Interviewer: Which surface of the target does this nanobody cover?

Designer: A largely helical patch, with neighboring loops and strands, on an IS110 family transposase from Pseudomonadota. All structures and binding effects here are computed predictions, not laboratory measurements.

Interviewer: The target sequence is: MSHFYLGIDVSKAKLDCALRLSNGKFRAKVVPNSLEGFTALLTWLNAQKAESVQVCMEATGIYWEDVAQHLATNGLTVSVVNPAQIKAYGASRLTRSKTDMVDAKLIADFCAERKPSAWQPRCEAEVTLR

The starting binder is: EVQLVESGGGLVQAGGSLRLSCAASGFDLSKSINYWYRQAPGKEREWVAAIARDKSIEYADSVKGRFTISRDNSKNTVYLQMNSLKPEDTAVYYCNVLRFRGGRRMSDYWGQGTQVTVSS

Predicted structure:
């Protein structure tokens, strides 16, 4: 069974996505941080033919909330992780580069190794009140 | 039992238009990701268009600006409006419904397909 881990480096304008395959290699995609981008991401993930995917991202600012909600609502397992844990994980691996895609790969590696618990999406009423 | 039935295919001259329909029974299309795919003879099936649960839409580059996907939830039907058709659009067109559950890719549902033939 192919079980892949998707790390997403979230910014206001874009999502840098790194899909860690079962053999440890990566496939990359950049999409807008928008509803159209979320649909493109789901379509791209479907084309990778993974039998299961766990998605990880950092809880930095607010720009992760929409993509996390969208992916969870469409049935993916999403973990939203404390940035301090990702920073510590990166330091332990002596990661020097700070490009968005390198950060996405680091998050995917963290996801695969630590298997953080799933984030629970809010119901529509709670989302509307925010 | 889930059934997807495609219709609206046929023979059309280049530059013409067709509207494909995919009617679903046994499943609520509004709760899934709905796709159109196509398969030309001797080629692998390729993705054409997607409409997500929230009506967000995406197209393959080869059809952007010419094809429009839509969904009518009251009729449980997905449409593909195909304009400015080219001979390379000749293919069997398939409706597909995909669900993820708990992070797992569930079994896909596919229709039987409808033939589109674009003559030069």
């Amino acid at each position: 069974m192919s079980h892949f881990y998707l790390g997403i480096d979230v910014s206001k304008a874009k999502l840098d996505c790194a899909l860690r395959l079962s053999n440890g290699k990566f496939r990359a995609k950049v999409v807008p941080n928008s509803l159209e981008g979320f649909t493109a991401l789901l379509t791209w993930l479907n084309a990778q033919k993974a039998e299961s995917v766990q998605v990880c991202m950092e809880a930095t600012g607010i720009y992760w909330e929409d993509v996390a909600q969208h992916l969870a609502t469409n049935g993916l397992t999403v973990s939203v992780v404390n940035p301090a844990q990702i920073k510590a994980y990166g330091a332990s691996r002596l990661t020097r580069s700070k490009t968005d895609m390198v950060d996405a790969k680091l998050i995917a590696d963290f996801c695969a190794e630590r298997k953080p618990s799933a984030w629970q999406p809010r119901c529509e009423a709670e989302v509307t009140l925010r | 039992e889930v059934q997807l039935v495609e219709s609206g295919g046929g023979l059309v001259q280049a530059g013409g238009s067709l509207r494909l329909s995919c009617a679903a029974s046994g499943f609520d299309l509004s709760k899934s990701i709905n796709y159109w795919y196509r398969q030309a003879p001797g080629k692998e099936r390729e993705w054409v268009a997607a409409i997500a649960r929230d009506k967000s839409i995406e197209y393959a580059d080869s059809v952007k600006g010419r094809f429009t996907i839509s969904r009518d939830n009251s009729k449980n039907t997905v449409y593909l409006q195909m304009n400015s058709l080219k001979p390379e659009d000749t293919a069997v067109y398939y409706c597909n419904v995909l669900r993820f559950r708990g992070g797992r890719r569930m079994s896909d549902y596919w229709g039987q397909g409808t033939q589109v033939t674009v003559s030069s």

Numbering is sequential along each chain. In round one, does Arg105Leu improve binding? The binder's Arg105 hydrogen-bonds to target Asn46 and pairs backbones with Glu51.

Designer: No, predicted binding is worse, with no reliable pose. Losing the Asn46 bond may matter in this setting.

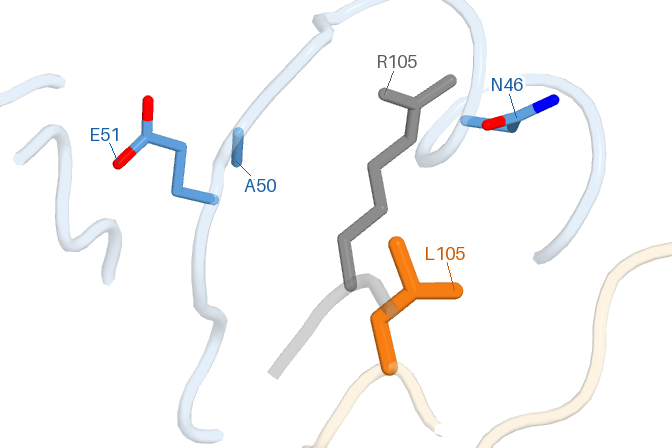
Arg105Leu is overlaid on the earlier pose near Asn46, Ala50 and Glu51, with the old side chain gray, the new orange and target residues blue. These views use one predicted model apiece and draw its polar contacts as dashes; a bond that most other predictions lack is treated as absent in the text.

Interviewer: Could Gly103Asn tighten the hold? The glycine's backbone bonds to target Val53, Gly75 and Thr77.

Designer: No, the modelled hold is looser and the placement uncertain. This close approach may leave little room for a side chain.

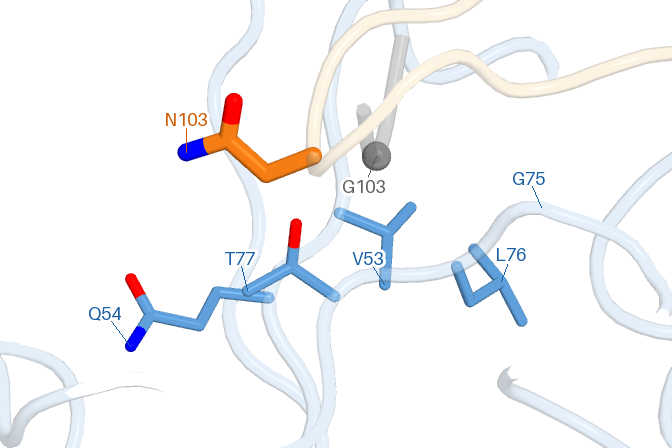
Gly103Asn appears beside target Val53, Gly75 and Thr77.

Interviewer: Does Arg53Ala with Ser56Asp outperform the start? In CDR2, the arginine grazes target Thr73 and Asn74, while the serine rests on Leu35.

Designer: No, it is predicted to underperform, without a clear pose. A charge beside leucine could be unfavorable, but either mutation may be responsible.

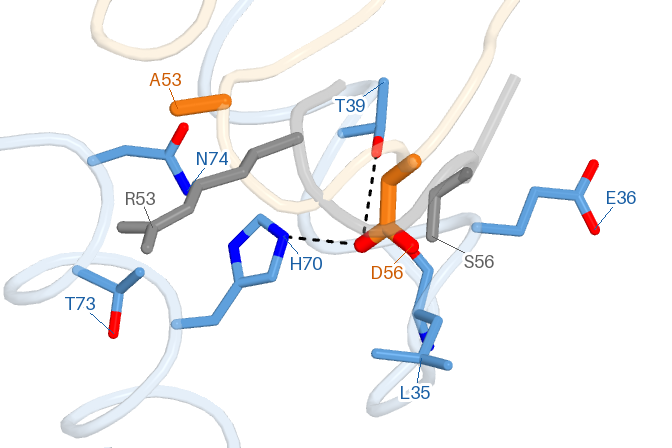
Ser56Asp and Arg53Ala appear with target Leu35, Thr73 and Asn74.

Interviewer: Does Ser56Arg with Glu58Asp help? The serine meets target Leu35, and the glutamate lies against Thr39 and Ala40.

Designer: No, computed binding drops, and no dependable pose emerges. Position 56 may prefer something small and neutral, though neither mutation is isolated.

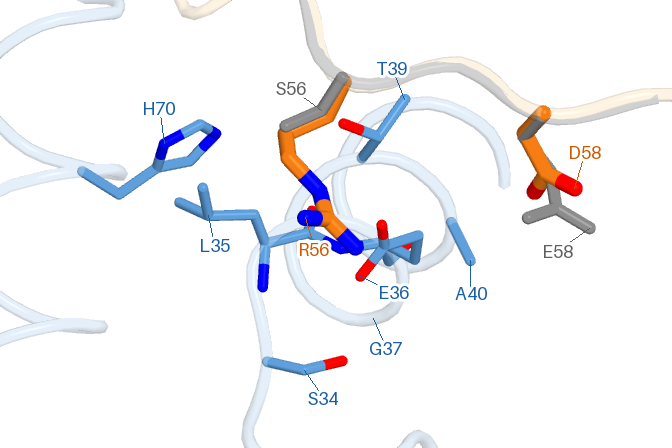
Ser56Arg and Glu58Asp are overlaid on the earlier pose near target Leu35, Thr39 and Ala40.

Interviewer: Could Gly102Asn give a tighter hold? This CDR3 glycine's backbone bonds to target Gly75 and Thr77.

Designer: No, the predicted hold stays similar, so the start remains the working design. Only the Thr77 bond survives, suggesting the other is dispensable.

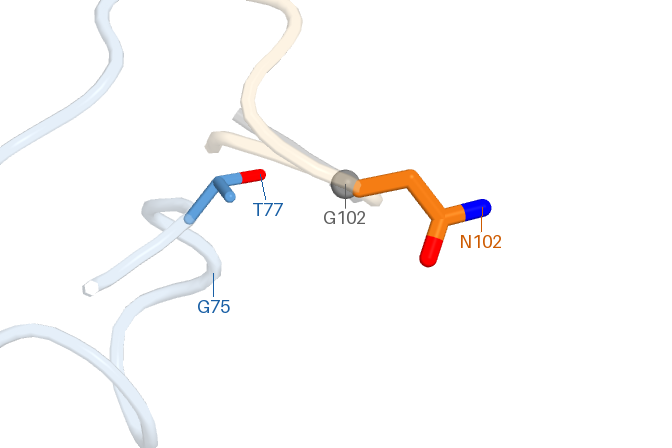
Gly102Asn is shown with target Gly75 and Thr77.

Interviewer: Does Glu58Asp with Arg101Glu outperform the working design? Framework residue Glu58 contacts target Thr39 and Ala40, while the arginine skims Gly75.

Designer: Yes, it outperforms in the prediction, and both mutations are kept. The aspartate just reaches target Ala40 and the new glutamate skims Gly75, so contacts don't explain the gain.

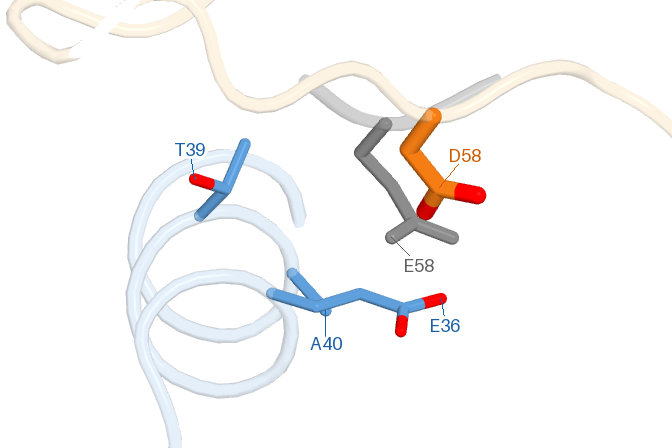
Glu58Asp is shown with target Glu36, Thr39 and Ala40.

Interviewer: Do Ala50Val, Arg104Val and Arg105Leu improve binding? The alanine grazes target Thr39 and Thr43. Binder Arg104 brushes target Met1, His3, Glu51 and Ser52, and binder Arg105 engages target Asn46, Ala50 and Glu51.

Designer: Yes, predicted binding goes up, and all three carry forward. Both valines touch only lightly, and the leucine keeps the Glu51 contacts. Binder Arg53 and Ser56 gain hydrogen bonds to target Asn74 and His70, respectively. Arg105Leu alone fares worse in round one, so its effect may depend on the surrounding sequence.

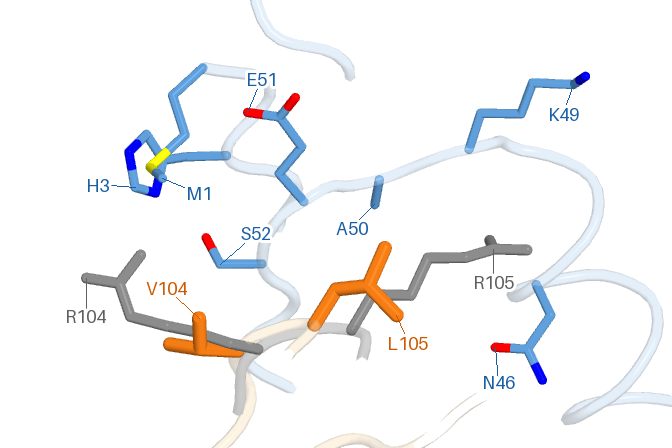
Arg105Leu and Arg104Val appear near target Asn46, Glu51 and Ser52.

Interviewer: Could Ala52Trp tighten the hold? This CDR2 alanine scarcely reaches target Leu42 and Asn74.

Designer: No, a looser hold is predicted. Tryptophan presses against target Thr39, Leu42 and His70, but the pose shifts. Despite new contacts elsewhere, binder Ile33 loses its packing against target Leu42, as does binder Tyr35 against Thr43 and Asn46. The bulky ring probably displaces a better arrangement.

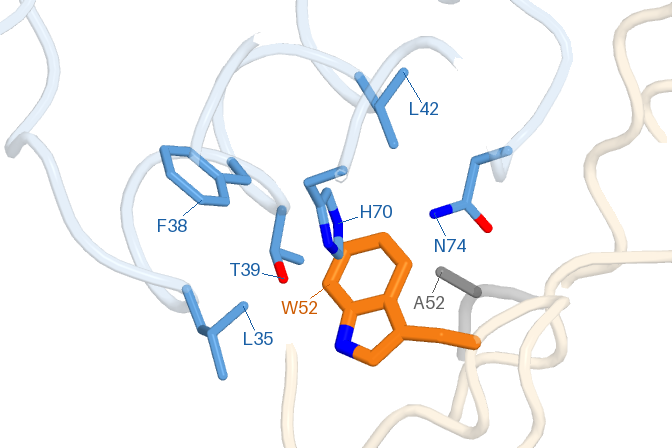
Ala52Trp is shown among target Thr39, Leu42 and His70.

Interviewer: Does combining Asp54Arg, Ile57Val and Leu105Val beat the working design? The aspartate hydrogen-bonds to target His70, the isoleucine grazes Thr39, and the leucine pairs backbones with Glu51.

Designer: No, it is predicted to underperform badly, with no trustworthy pose. Reversing the charge beside target His70 is one plausible cause.

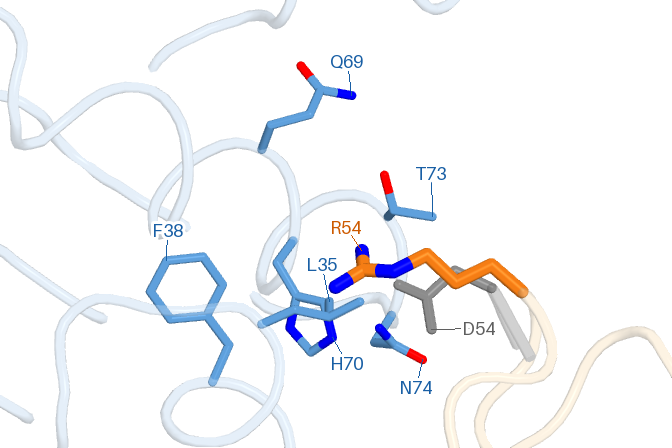
Asp54Arg is overlaid on the earlier pose near target His70, Thr73 and Asn74.

Interviewer: Does Glu101Ile improve binding? The glutamate only brushes target Gly75.

Designer: No, modelled binding is worse. Isoleucine makes the same faint contact, leaving the drop unexplained.

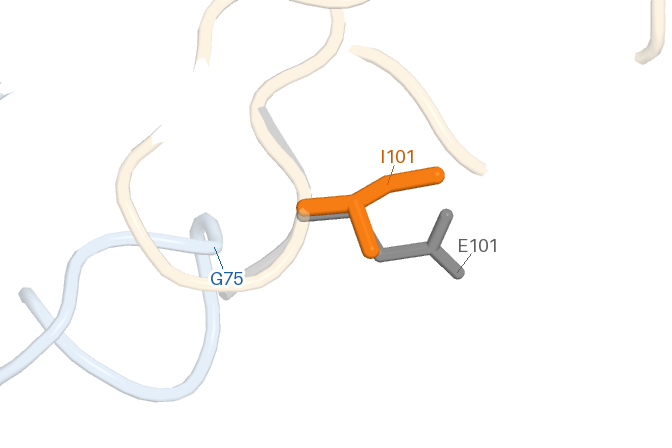
Glu101Ile appears beside target Gly75.

Interviewer: Could Gly103Thr strengthen the hold, where the backbone bonds to target Val53, Gly75 and Thr77?

Designer: No, the predicted hold is far looser, and the placement is unresolved. A branched side chain may crowd those bonds.

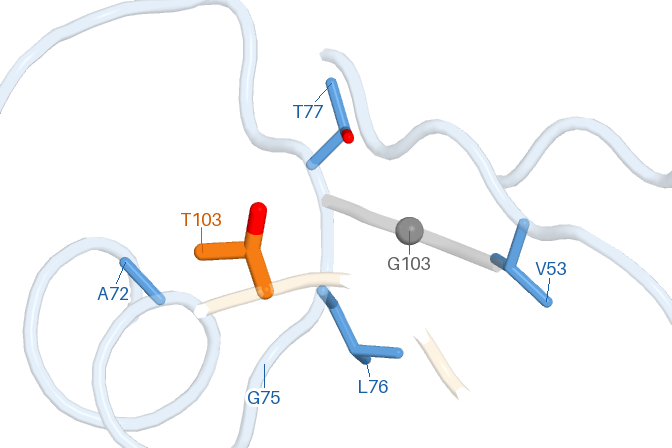
Gly103Thr is overlaid on the earlier pose by target Val53, Gly75 and Thr77.

Interviewer: Do Val50Leu, Asp54Ile and Gly103Lys together outperform the working design? The valine skims target Thr39 and Thr43, the aspartate bonds to His70, and the glycine to Val53, Gly75 and Thr77.

Designer: No, they fall far behind in the prediction, without a convincing pose. Isoleucine's side chain cannot hydrogen-bond and lysine may crowd the loop, but their effects can't be separated.

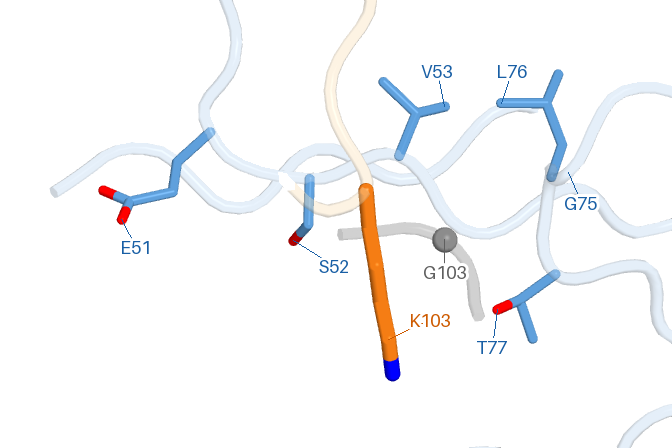
Gly103Lys appears near target Val53, Gly75 and Thr77.

Interviewer: Does Glu101Lys with Gly103Ser help? Both original residues meet target Gly75, and the glycine also bonds to Val53 and Thr77.

Designer: No, computed binding is far worse and the pose doubtful. Even serine may be too large, although the charge reversal could contribute.

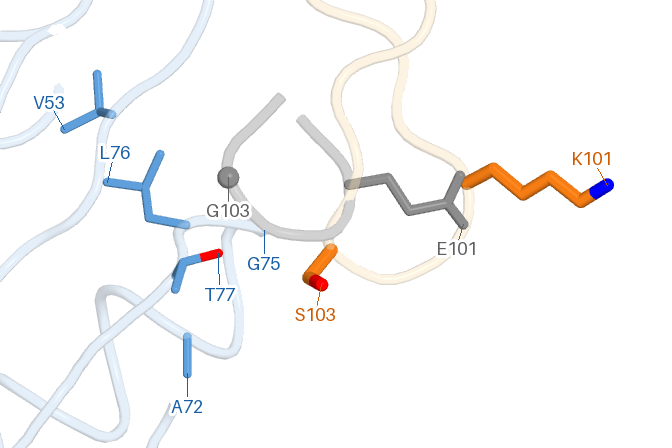
Gly103Ser and Glu101Lys are overlaid on the earlier pose near target Val53, Gly75 and Thr77.

Interviewer: Could Glu101Thr tighten the hold at that light contact with target Gly75?

Designer: No, the modelled hold loosens, though the contact is unchanged. Since isoleucine also falls short, the negative charge may help indirectly.

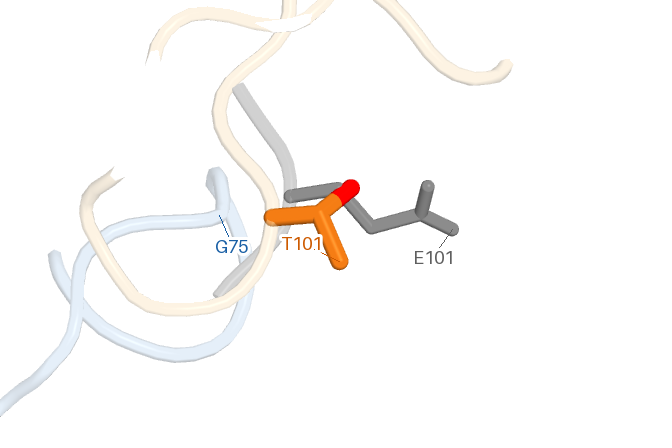
Glu101Thr is shown beside target Gly75.

Interviewer: Does combining Leu98Arg, Val104Leu and Leu105Pro outperform the working design? In order, the originals lie against target Asn46, graze Glu51 and Ser52, and pair backbones with Glu51.

Designer: No, it is predicted to do far worse, with no settled placement. Proline lacks a backbone amide hydrogen and could break that pairing, though the other mutations may also hurt.

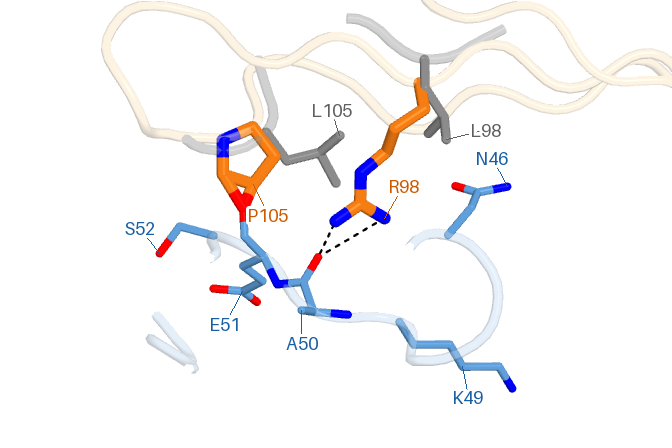
Leu98Arg and Leu105Pro appear with target Asn46, Glu51 and Ser52.

Interviewer: Does Leu98Phe, at that contact with target Asn46, improve binding?

Designer: No, predicted binding stays about the same, so leucine stays. Phenylalanine keeps the contact, while binder Tyr35 gains a bond to target Thr43 and binder Phe100 reaches Ser52 and Val53. Either hydrophobic side chain seems adequate.

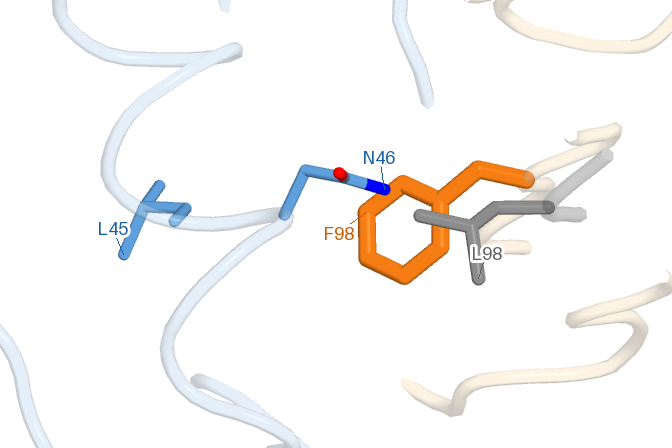
Leu98Phe is shown with target Leu45 and Asn46.

Interviewer: Could Arg53Leu with Ile57Leu give a tighter hold? The arginine now hydrogen-bonds to target Thr73 and Asn74, and the isoleucine brushes Thr39.

Designer: No, the expected hold is much looser, with no credible pose. Leucine cannot replace arginine's bond to the Thr73 backbone, which may be part of the reason.

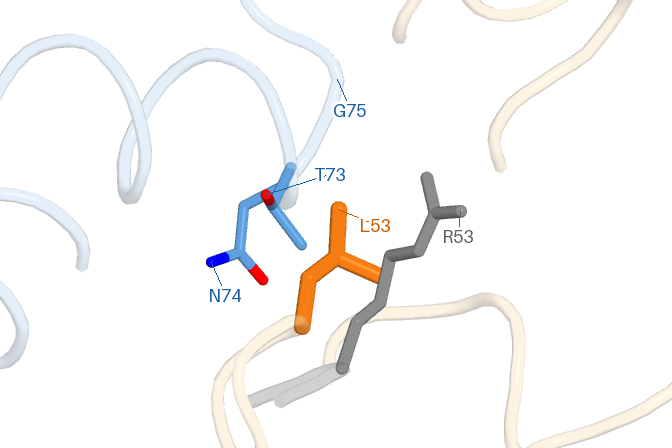
Arg53Leu is overlaid on the earlier pose beside target Thr73, Asn74 and Gly75.

Interviewer: Does Leu105Phe outperform the working design? The leucine rests against target Glu51 and pairs with its backbone.

Designer: Yes, it is predicted to outperform, and it is kept. Phenylalanine lies against target Ser52 instead. Binder Gly103 and Val104 gain backbone pairing with target Thr77 and Val53, respectively, and binder Tyr35 bonds to the Thr43 backbone. Binder Gly102 loses its bonds, and binder Asp58 its packing against target Thr39. The ring may settle CDR3 into a better alignment.

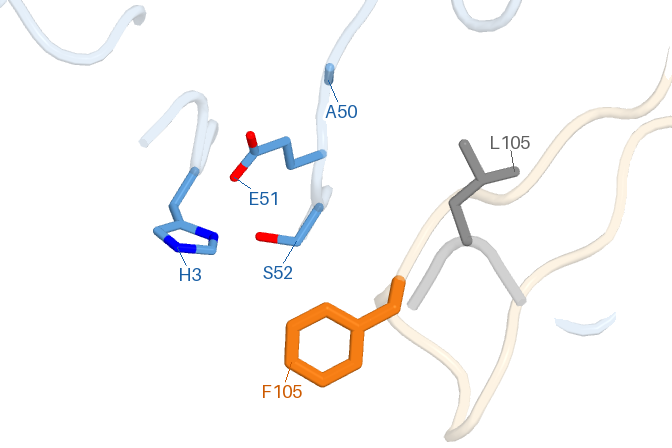
Leu105Phe appears with target His3, Ala50, Glu51 and Ser52.

Interviewer: Which design is best overall?

Designer: The one carrying Ala50Val, Glu58Asp, Arg101Glu, Arg104Val and Arg105Phe. Its predicted binding is far better than the start's, with moderate confidence in the interface. Its sequence is: EVQLVESGGGLVQAGGSLRLSCAASGFDLSKSINYWYRQAPGKEREWVAVIARDKSIDYADSVKGRFTISRDNSKNTVYLQMNSLKPEDTAVYYCNVLRFEGGVFMSDYWGQGTQVTVSS

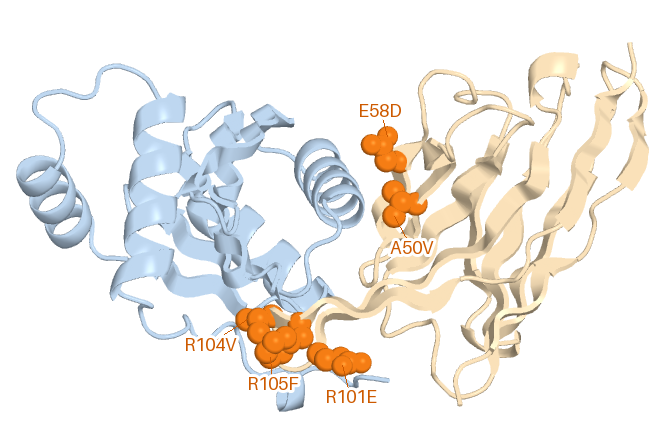
The final complex shows the target pale blue, the binder pale orange and side chains differing from the start as orange spheres.

Interviewer: What does this target want from a binder?

Designer: The predictions favor hydrophobic and aromatic residues at binder Ile33, Tyr35, Trp47 and Leu98 over target Leu42, Thr43 and Asn46, with binder Tyr37 and Asn96 hydrogen-bonding to that asparagine. In CDR2, they favor polar Arg53, Asp54 and Ser56, which between them bond to target Thr39, His70, Thr73 and Asn74.

In CDR3, they favor backbone pairing with target Glu51, Val53 and Thr77, supported by packing from binder Phe100, Phe105 and Met106, with glycine at 103 and glutamate at 101. They argue against tryptophan at binder position 52 and side chains at 103. Less certainly, since those mutations come in combinations, they discourage proline at 105 and replacing the CDR2 hydrogen-bond partners.